Target, a DUF2533 family protein from Bacillaceae: MSVHQAISGQIEKRLLKEKEFLALDLRREEAIEETLTQAKKDPGEISVQRINQITKEMNQIAAQYRFPQRKNVTKEMIQSYINRKS

Starting binder, a nanobody numbered sequentially along its chain: QVQLQESGGGLVQAGGSLRLSCAASGSILSLRPMGWYRQAPGKEREFVAGIDSDGSTYYADSVKGRFTISRDNAKNTVYLQMNSLKPEDTAVYYCAVIRGFVGSLSGASPEDVYYWGQGTQVTVSS

Structure prediction before any mutation:
């Protein structure tokens, strides 16, 4: 295996992980949107678990490939958003 | 269901200042990258400024030192302070929710945007 082939393999692996990270990012955005919608209907039943499972997966990739870290979402963040005046 | 609403555009003389605002519903802006893009007549939409969830900021070379992006998490609002405006800054400015990140890895091209605002016109007269 040449040095050129080894470098090409590393670049390809990083691009695949970037795609995986971006797919998770979209799923996280969708989960946030769903959580905000449900929290407006029922403020007493806020769950952030789905968002934070995705955040954890994203951060595992980010730590390995030096992508940006994402914040965990707290119930307080969701509640603050809901309580903000229209 | 994410909606972005820009305000603060208008007509200003060269050397003047404007502050653009972008309020969001259906999303929490502090949780992902946000940005400002602009489109001048006859040109493609281009990146102007971005702010990541950790507060890191990024600027197109053409606006560095003149424009400042900021965020007010309590108001769920992103701002673009534009100082020392030039006629070449004339464009429709768009607020955007950016997928992934704004750094060099993904670039900040228009294809990296999840949601666009409606745009606000900035016109800089000489």
């Amino acid at each position: 295996m040449s040095v050129h082939q080894a470098i090409s393999g590393q670049i390809e692996k990083r691009l695949l992980k970037e795609k995986e990270f971006l797919a998770l990012d979209l799923r996280r955005e969708e989960a946030i949107e769903e959580t905000l919608t449900q929290a407006k209907k029922d403020p007493g039943e806020i769950s952030v678990q789905r968002i934070n499972q995705i955040t954890k997966e994203m951060n595992q990739i980010a730590a390995q490939y030096r992508f940006p870290q994402r914040k965990n979402v707290t119930k307080e963040m969701i509640q603050s958003y809901i309580n903000r005046k229209s | 269901q994410v909606q972005l609403q820009e305000s603060g555009g208008g007509l200003v003389q060269a050397g003047g200042s404007l502050r653009l605002s972008c309020a969001a519903s259906g999303s929490i802006l502090s949780l992902r990258p946000m940005g400002w893009y602009r489109q001048a007549p006859g040109k493609e939409r281009e990146f102007v400024a971005g702010i990541d969830s950790d507060g890191s900021t990024y600027y197109a070379d053409s606006v560095k030192g003149r424009f400042t992006i900021s965020r007010d998490n309590a108001k769920n609002t992103v701002y673009l302070q534009m100082n020392s405006l030039k006629p070449e800054d004339t464009a429709v400015y768009y607020c955007a929710v950016i997928r992934g990140f704004v750094g060099s890895l993904s670039g900040a091209s228009p294809e990296d945007v999840y949601y666009w605002g409606q745009g606000t016109q900035v016109t800089v007269s000489s």

The site on the target is mostly helical, with an acid-rich stretch from Glu18 to Glu33, a surface around Tyr81, and a loop from Phe67 to Val73. All structures and binding effects here are computed rather than measured.

## Trial 1: Positions 28 and 32

Problem: What do Ile28Met and Arg32Trp do together in the binder's CDR1?

Solution: They are expected to reduce affinity greatly. Ile28 lay against target Leu36, Ile78 and Tyr81, and Arg32 formed a salt bridge with target Glu29. Tryptophan cannot replace that charge, but the variant has no reliable pose, and neither edit can be singled out.

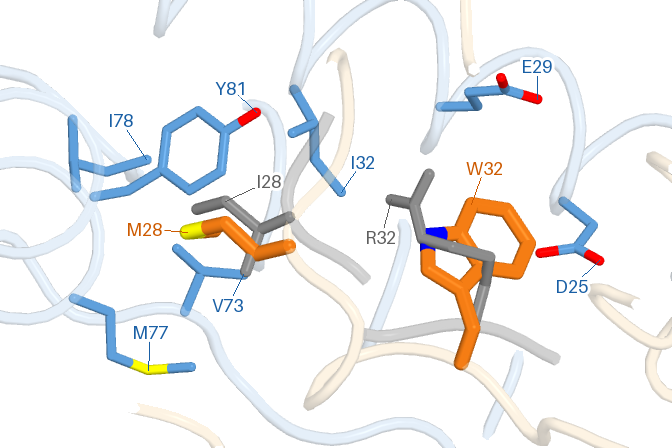
Ile28Met and Arg32Trp near target Glu29 and Tyr81, with old side chains gray, new ones orange and target residues blue. Only one of the repeated predictions is pictured each time, with dashes for its possible hydrogen bonds; the text counts only contacts that most of the models share.

## Trial 2: Positions 99 and 114

Problem: How does CDR3 respond to Arg99Val with Tyr114Arg?

Solution: The variant is predicted to bind more tightly and becomes the best design so far. Val99 packs against target Leu22, Asp25 and Leu26, where arginine only grazed the surface. Arg114 gives up tyrosine's hydrogen bonds to target Asp25 and Leu26 but forms a salt bridge with Glu33. Both suit a helix mixing leucines and acids, so either could contribute.

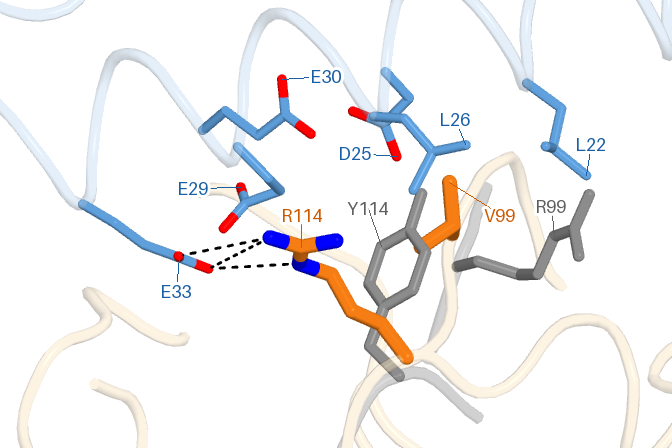
Arg99Val and Tyr114Arg with target Leu22, Asp25, Leu26 and Glu33.

## Trial 3: Position 31

Problem: What follows from Leu31Asp in CDR1?

Solution: This is a much poorer predicted binder. Leu31 rested on target Lys71 and Val73, its backbone hydrogen-bonded to Arg28. Aspartate yields no dependable pose, suggesting that this spot needs nonpolar bulk despite the positive charges nearby.

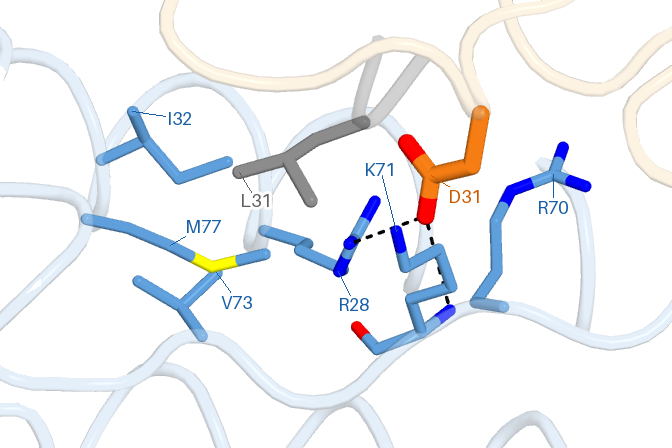
Leu31Asp with target Arg28, Lys71 and Val73.

## Trial 4: Position 100

Problem: How does Gly100Thr, which adds a side chain in CDR3, fare?

Solution: It is expected to reduce affinity. The glycine backbone hydrogen-bonded to target Asp25 and Arg70, whereas threonine loses both bonds and only brushes Phe21, Pro68 and Arg70. A branched side chain probably prevents the backbone's close approach.

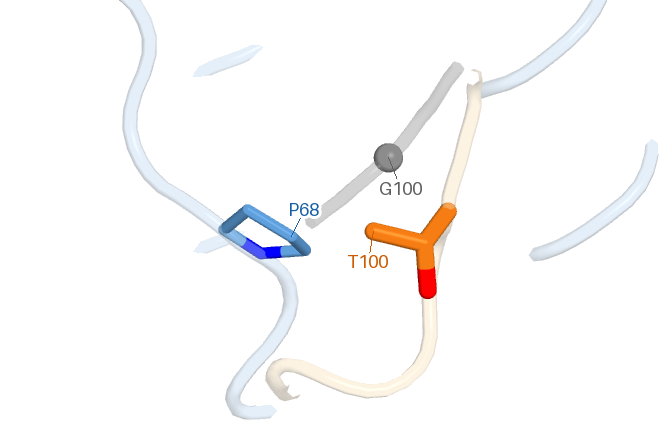
Gly100Thr with target Pro68.

## Trial 5: Position 27

Problem: What does Ser27Glu change in CDR1?

Solution: Predicted affinity stays about level, and the edit is not kept. Serine made little contact. Glu27 gains a backbone hydrogen bond to target Tyr81 but sits near the like charges of Glu29 and Glu33, and these effects may cancel.

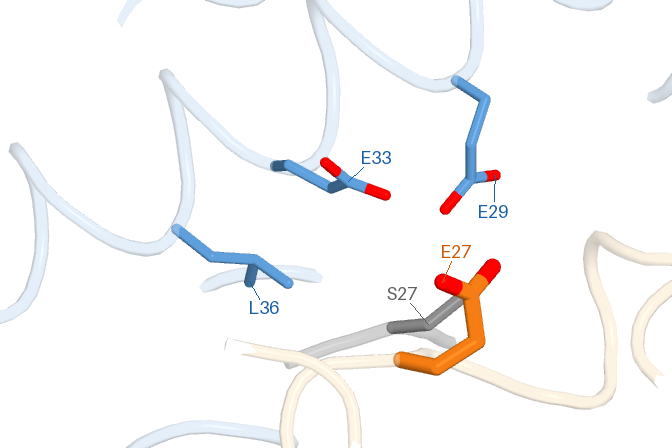
Ser27Glu with target Glu29, Glu33 and Leu36.

## Trial 6: Positions 26 and 30

Problem: What happens when Gly26Ala and Ser30Gly move a glycine along CDR1?

Solution: The variant is predicted to bind far more weakly. Ala26 packs against target Tyr81 but loses glycine's backbone hydrogen bond to it, while position 30 loses its faint contact with target Lys71. Binder Leu31 also lets go of target Arg28 and Lys71, so either edit may have reshaped the loop.

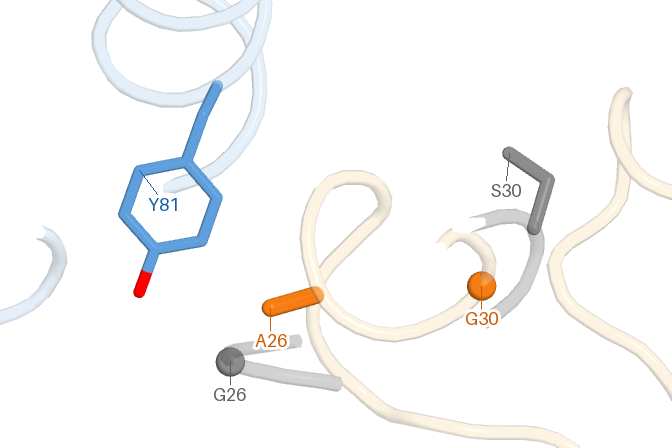
Gly26Ala and Ser30Gly with target Tyr81.

## Trial 7: Position 104

Problem: What does the extra methyl of Ser104Thr do in CDR3?

Solution: It leaves expected affinity about the same, and serine stays. Both residues lie against target Glu18. Binder Ser106 loses a backbone hydrogen bond to that glutamate, and binder Asp52 loses its salt bridge to target Arg70, at no evident net cost.

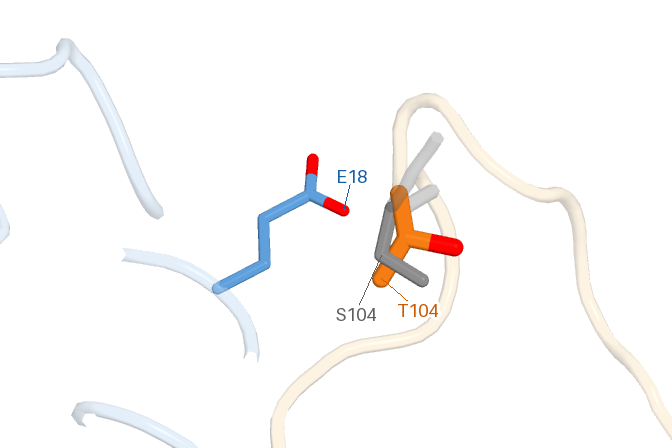
Ser104Thr with target Glu18.

## Trial 8: Position 52

Problem: What comes of removing a CDR2 charge with Asp52Asn?

Solution: The edit is expected to enhance affinity and joins the best design so far. Asparagine stays against target Pro68 without aspartate's salt bridge to Arg70. Binder Asp54 now also meets Pro68, and binder Ser106 gains a hydrogen bond to target Glu18. A neutral amide may be cheaper to bury beside proline, outweighing the lost charge pair.

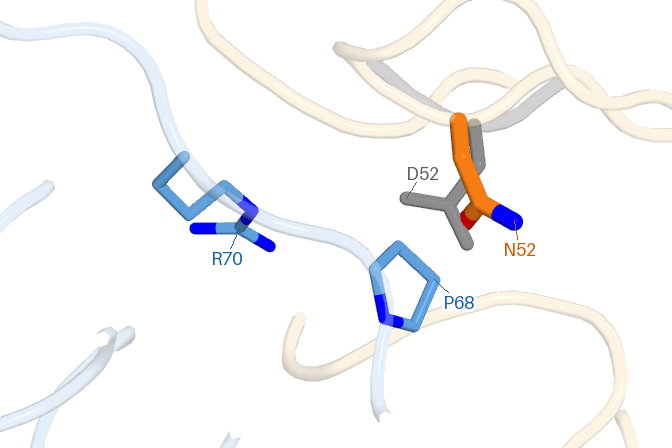
Asp52Asn with target Pro68 and Arg70.

## Trial 9: Positions 28 and 101

Problem: How do Ile28Leu in CDR1 and Phe101Leu in CDR3 fare together?

Solution: They give a far poorer predicted binder. Leu28 keeps target Tyr81 but loses Leu36. Leu101 meets the same target residues as phenylalanine did, namely Glu18, Phe21, Phe67 and Pro68. It may fill this aromatic pocket less well, although the pairing leaves the cause open.

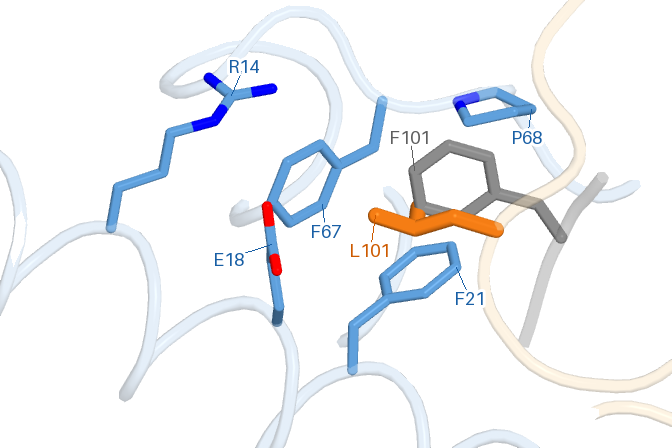
Phe101Leu with target Glu18, Phe21, Phe67 and Pro68.

## Trial 10: Position 52

Problem: What does a positive charge in CDR2, from Asn52Arg, do?

Solution: Affinity is expected to fall sharply. Unlike asparagine on target Pro68, arginine finds no stable contact. Binder Asp54 also leaves Pro68, and binder Phe101 loses target Phe21 and Pro68. A long, positive side chain probably fits badly near target Arg70.

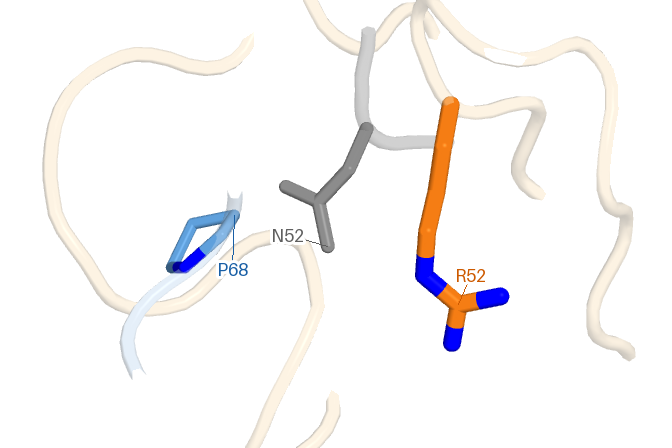
Asn52Arg with target Pro68.

## Trial 11: Positions 52 and 53

Problem: How does CDR2 respond to Asn52Phe with Ser53Arg?

Solution: Much weaker binding is predicted. Asn52 rested on target Pro68, and Ser53 skimmed Gln69, Arg70 and Lys71. No trustworthy pose emerges for the variant, so crowding by either residue and repulsion of the arginine by this basic loop remain guesses.

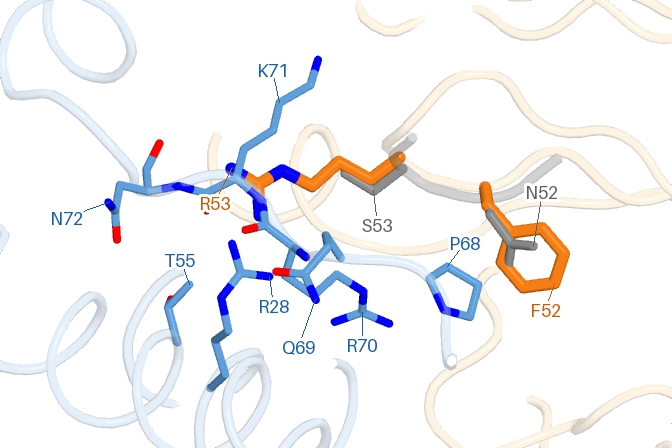
Asn52Phe and Ser53Arg with target Pro68, Arg70 and Lys71.

## Trial 12: Position 27

Problem: What is the effect of Ser27Leu in CDR1?

Solution: The result is a better predicted binder, and it becomes the best design so far. Like serine, leucine makes only glancing contact with target Leu36 and Tyr81. Those neighbors suit a nonpolar side chain, but the contacts do not explain the gain.

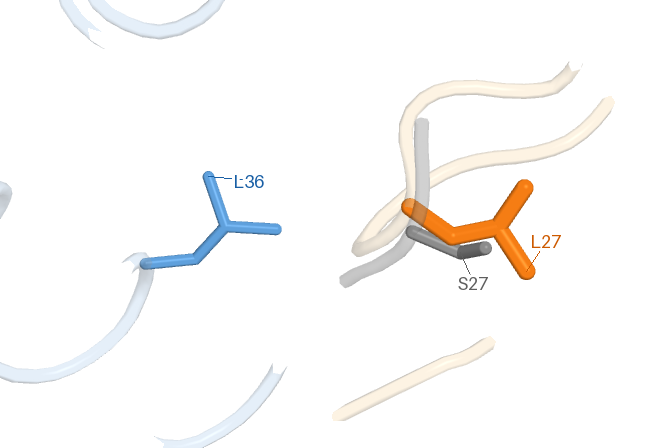
Ser27Leu with target Leu36.

## Trial 13: Positions 27 and 104

Problem: What do Leu27Phe in CDR1 and Ser104Val in CDR3 do together?

Solution: They are expected to reduce affinity severely. Leu27 sat lightly by target Leu36 and Tyr81, and Ser104 lay against target Glu18. The ring may be too bulky, or Glu18 may prefer a hydroxyl neighbor, as serine and threonine both offer. Without a credible pose, the cause is unresolved.

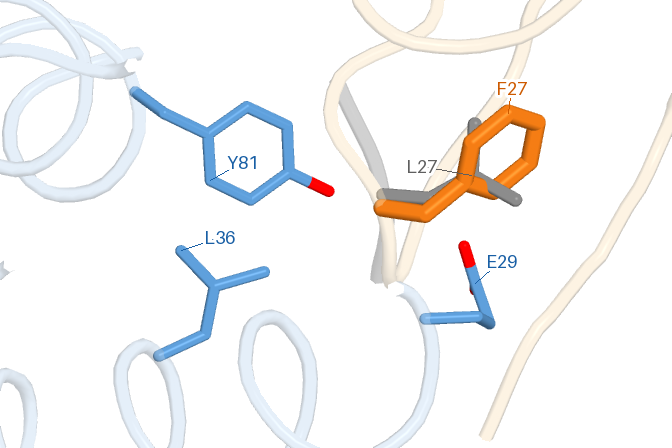
Leu27Phe with target Glu29, Leu36 and Tyr81.

## Trial 14: Position 99

Problem: How does removing a CDR3 side chain with Val99Gly turn out?

Solution: The variant is predicted to bind much more weakly. Valine covered target Leu22, Asp25 and Leu26, while glycine hardly reaches the first two. Binder Gly100 also loses its hydrogen bond to Asp25, suggesting that a side chain here both supplies packing and steadies the loop.

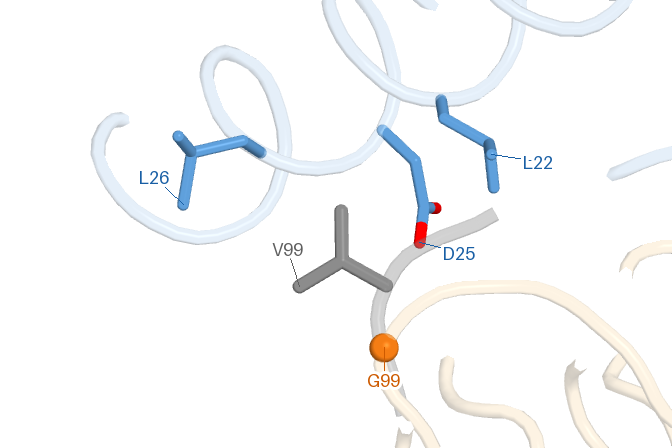
Val99Gly with target Leu22, Asp25 and Leu26.

## Trial 15: Position 28

Problem: What happens with Ile28Asp in CDR1?

Solution: Expected affinity hardly changes, and isoleucine stays. It packed against target Ile78 and Tyr81, whereas aspartate only grazes Met77 and Arg84. Binder Leu27 now settles against target Ile32, Met77 and Ile78, which may compensate.

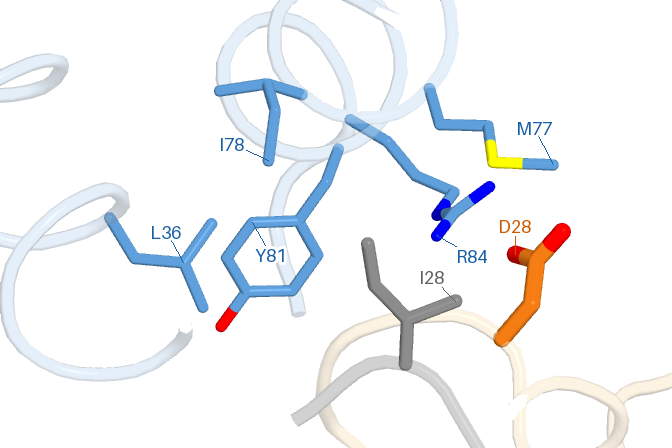
Ile28Asp with target Met77, Ile78, Tyr81 and Arg84.

## Trial 16: Position 99

Problem: What does Val99Arg, restoring the starting CDR3 residue, do?

Solution: Predicted binding is about as tight as before, and valine stays. Of valine's three target partners, arginine keeps only Leu22, perhaps providing the support that glycine could not. This hints that Tyr114Arg drove the gain in trial 2, though other positions have since changed.

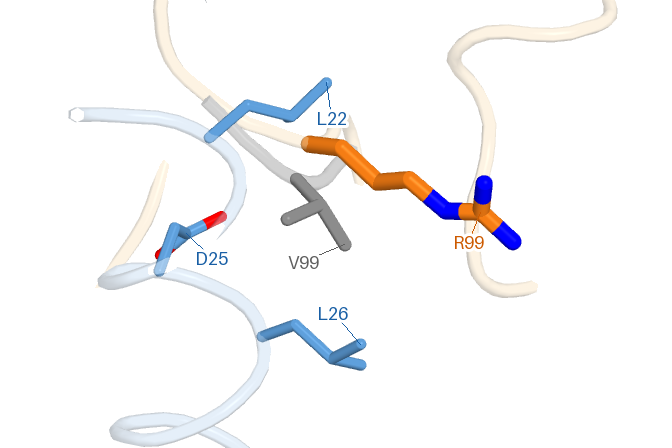
Val99Arg with target Leu22, Asp25 and Leu26.

## Trial 17: Position 105

Problem: How does Leu105Ile fare in CDR3?

Solution: It gives a comparable predicted binder and is not kept. Both isomers lie against target Arg14 and Leu15, with a backbone hydrogen bond to Glu18, and isoleucine also packs against Glu18. This patch seems to accept either shape.

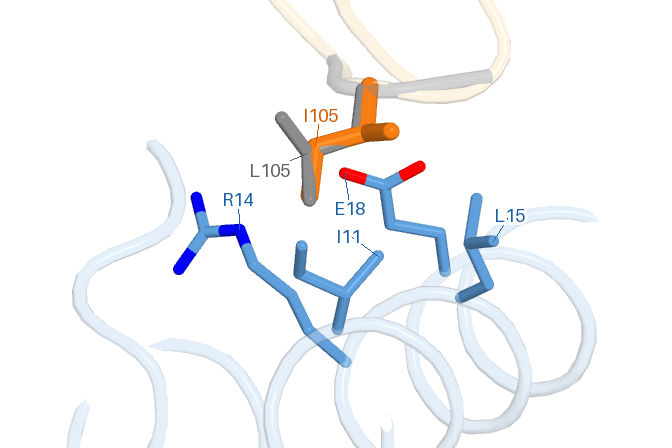
Leu105Ile with target Arg14, Leu15 and Glu18.

## Trial 18: Position 33

Problem: What does Pro33Gln change in CDR1?

Solution: Affinity is expected to stay much the same, so proline remains. Glutamine hydrogen-bonds to target Asp25 and Arg70, which proline scarcely reached. However, binder Leu31 loses its backbone bonds to target Arg28 and Arg70, so the gains may be offset.

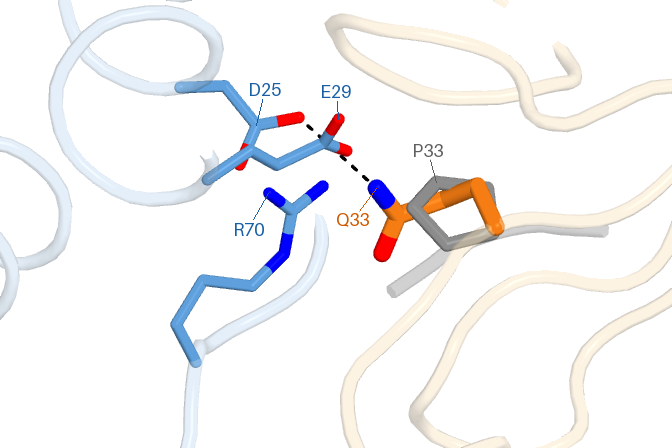
Pro33Gln with target Asp25 and Arg70.

## What this target wants

The best design overall comes from trial 12 and carries Ser27Leu, Asp52Asn, Arg99Val and Tyr114Arg. It is predicted to bind far more tightly than the starting nanobody, with a confidently modelled interface.

Final sequence: QVQLQESGGGLVQAGGSLRLSCAASGLILSLRPMGWYRQAPGKEREFVAGINSDGSTYYADSVKGRFTISRDNAKNTVYLQMNSLKPEDTAVYYCAVIVGFVGSLSGASPEDVRYWGQGTQVTVSS

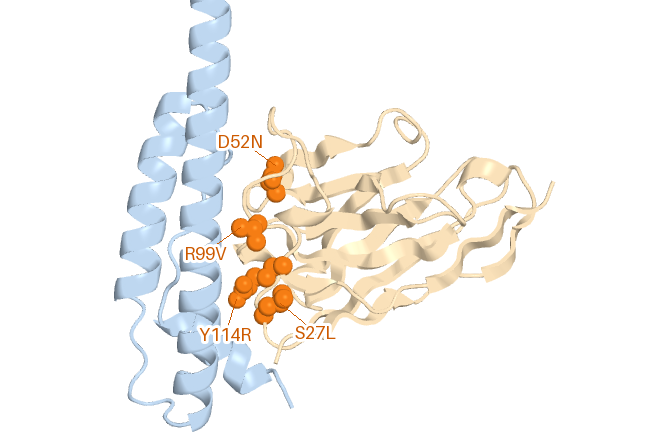
The final complex, with the target pale blue, the binder pale orange and side chains that differ from the start as orange spheres.

In CDR3, the predictions favor a side chain at 99, valine or arginine, that reaches target Leu22, and glycine at 100 for backbone bonds to target Asp25 and Arg70. Leucine or isoleucine at 105 covers target Arg14 and Leu15, while small hydroxyl residues at 104 and 106 meet Glu18. Phe101 fills the target's aromatic pocket and Arg114 pairs with target Glu33, though neither was tested alone.

In CDR1, they favor leucine at 27, leucine at 31 against target Lys71 and Val73, and a nonpolar residue near target Ile78, seemingly from either 27 or 28. Gly26 and Arg32, which bond to target Tyr81 and Glu29, are prudent to keep, although each was changed only within a pair. In CDR2, a compact, neutral asparagine at 52 suits target Pro68.

The predictions argue against aspartate at 31, arginine at 52, glycine at 99 and threonine at 100, and more tentatively against bulky residues beside the target's basic loop.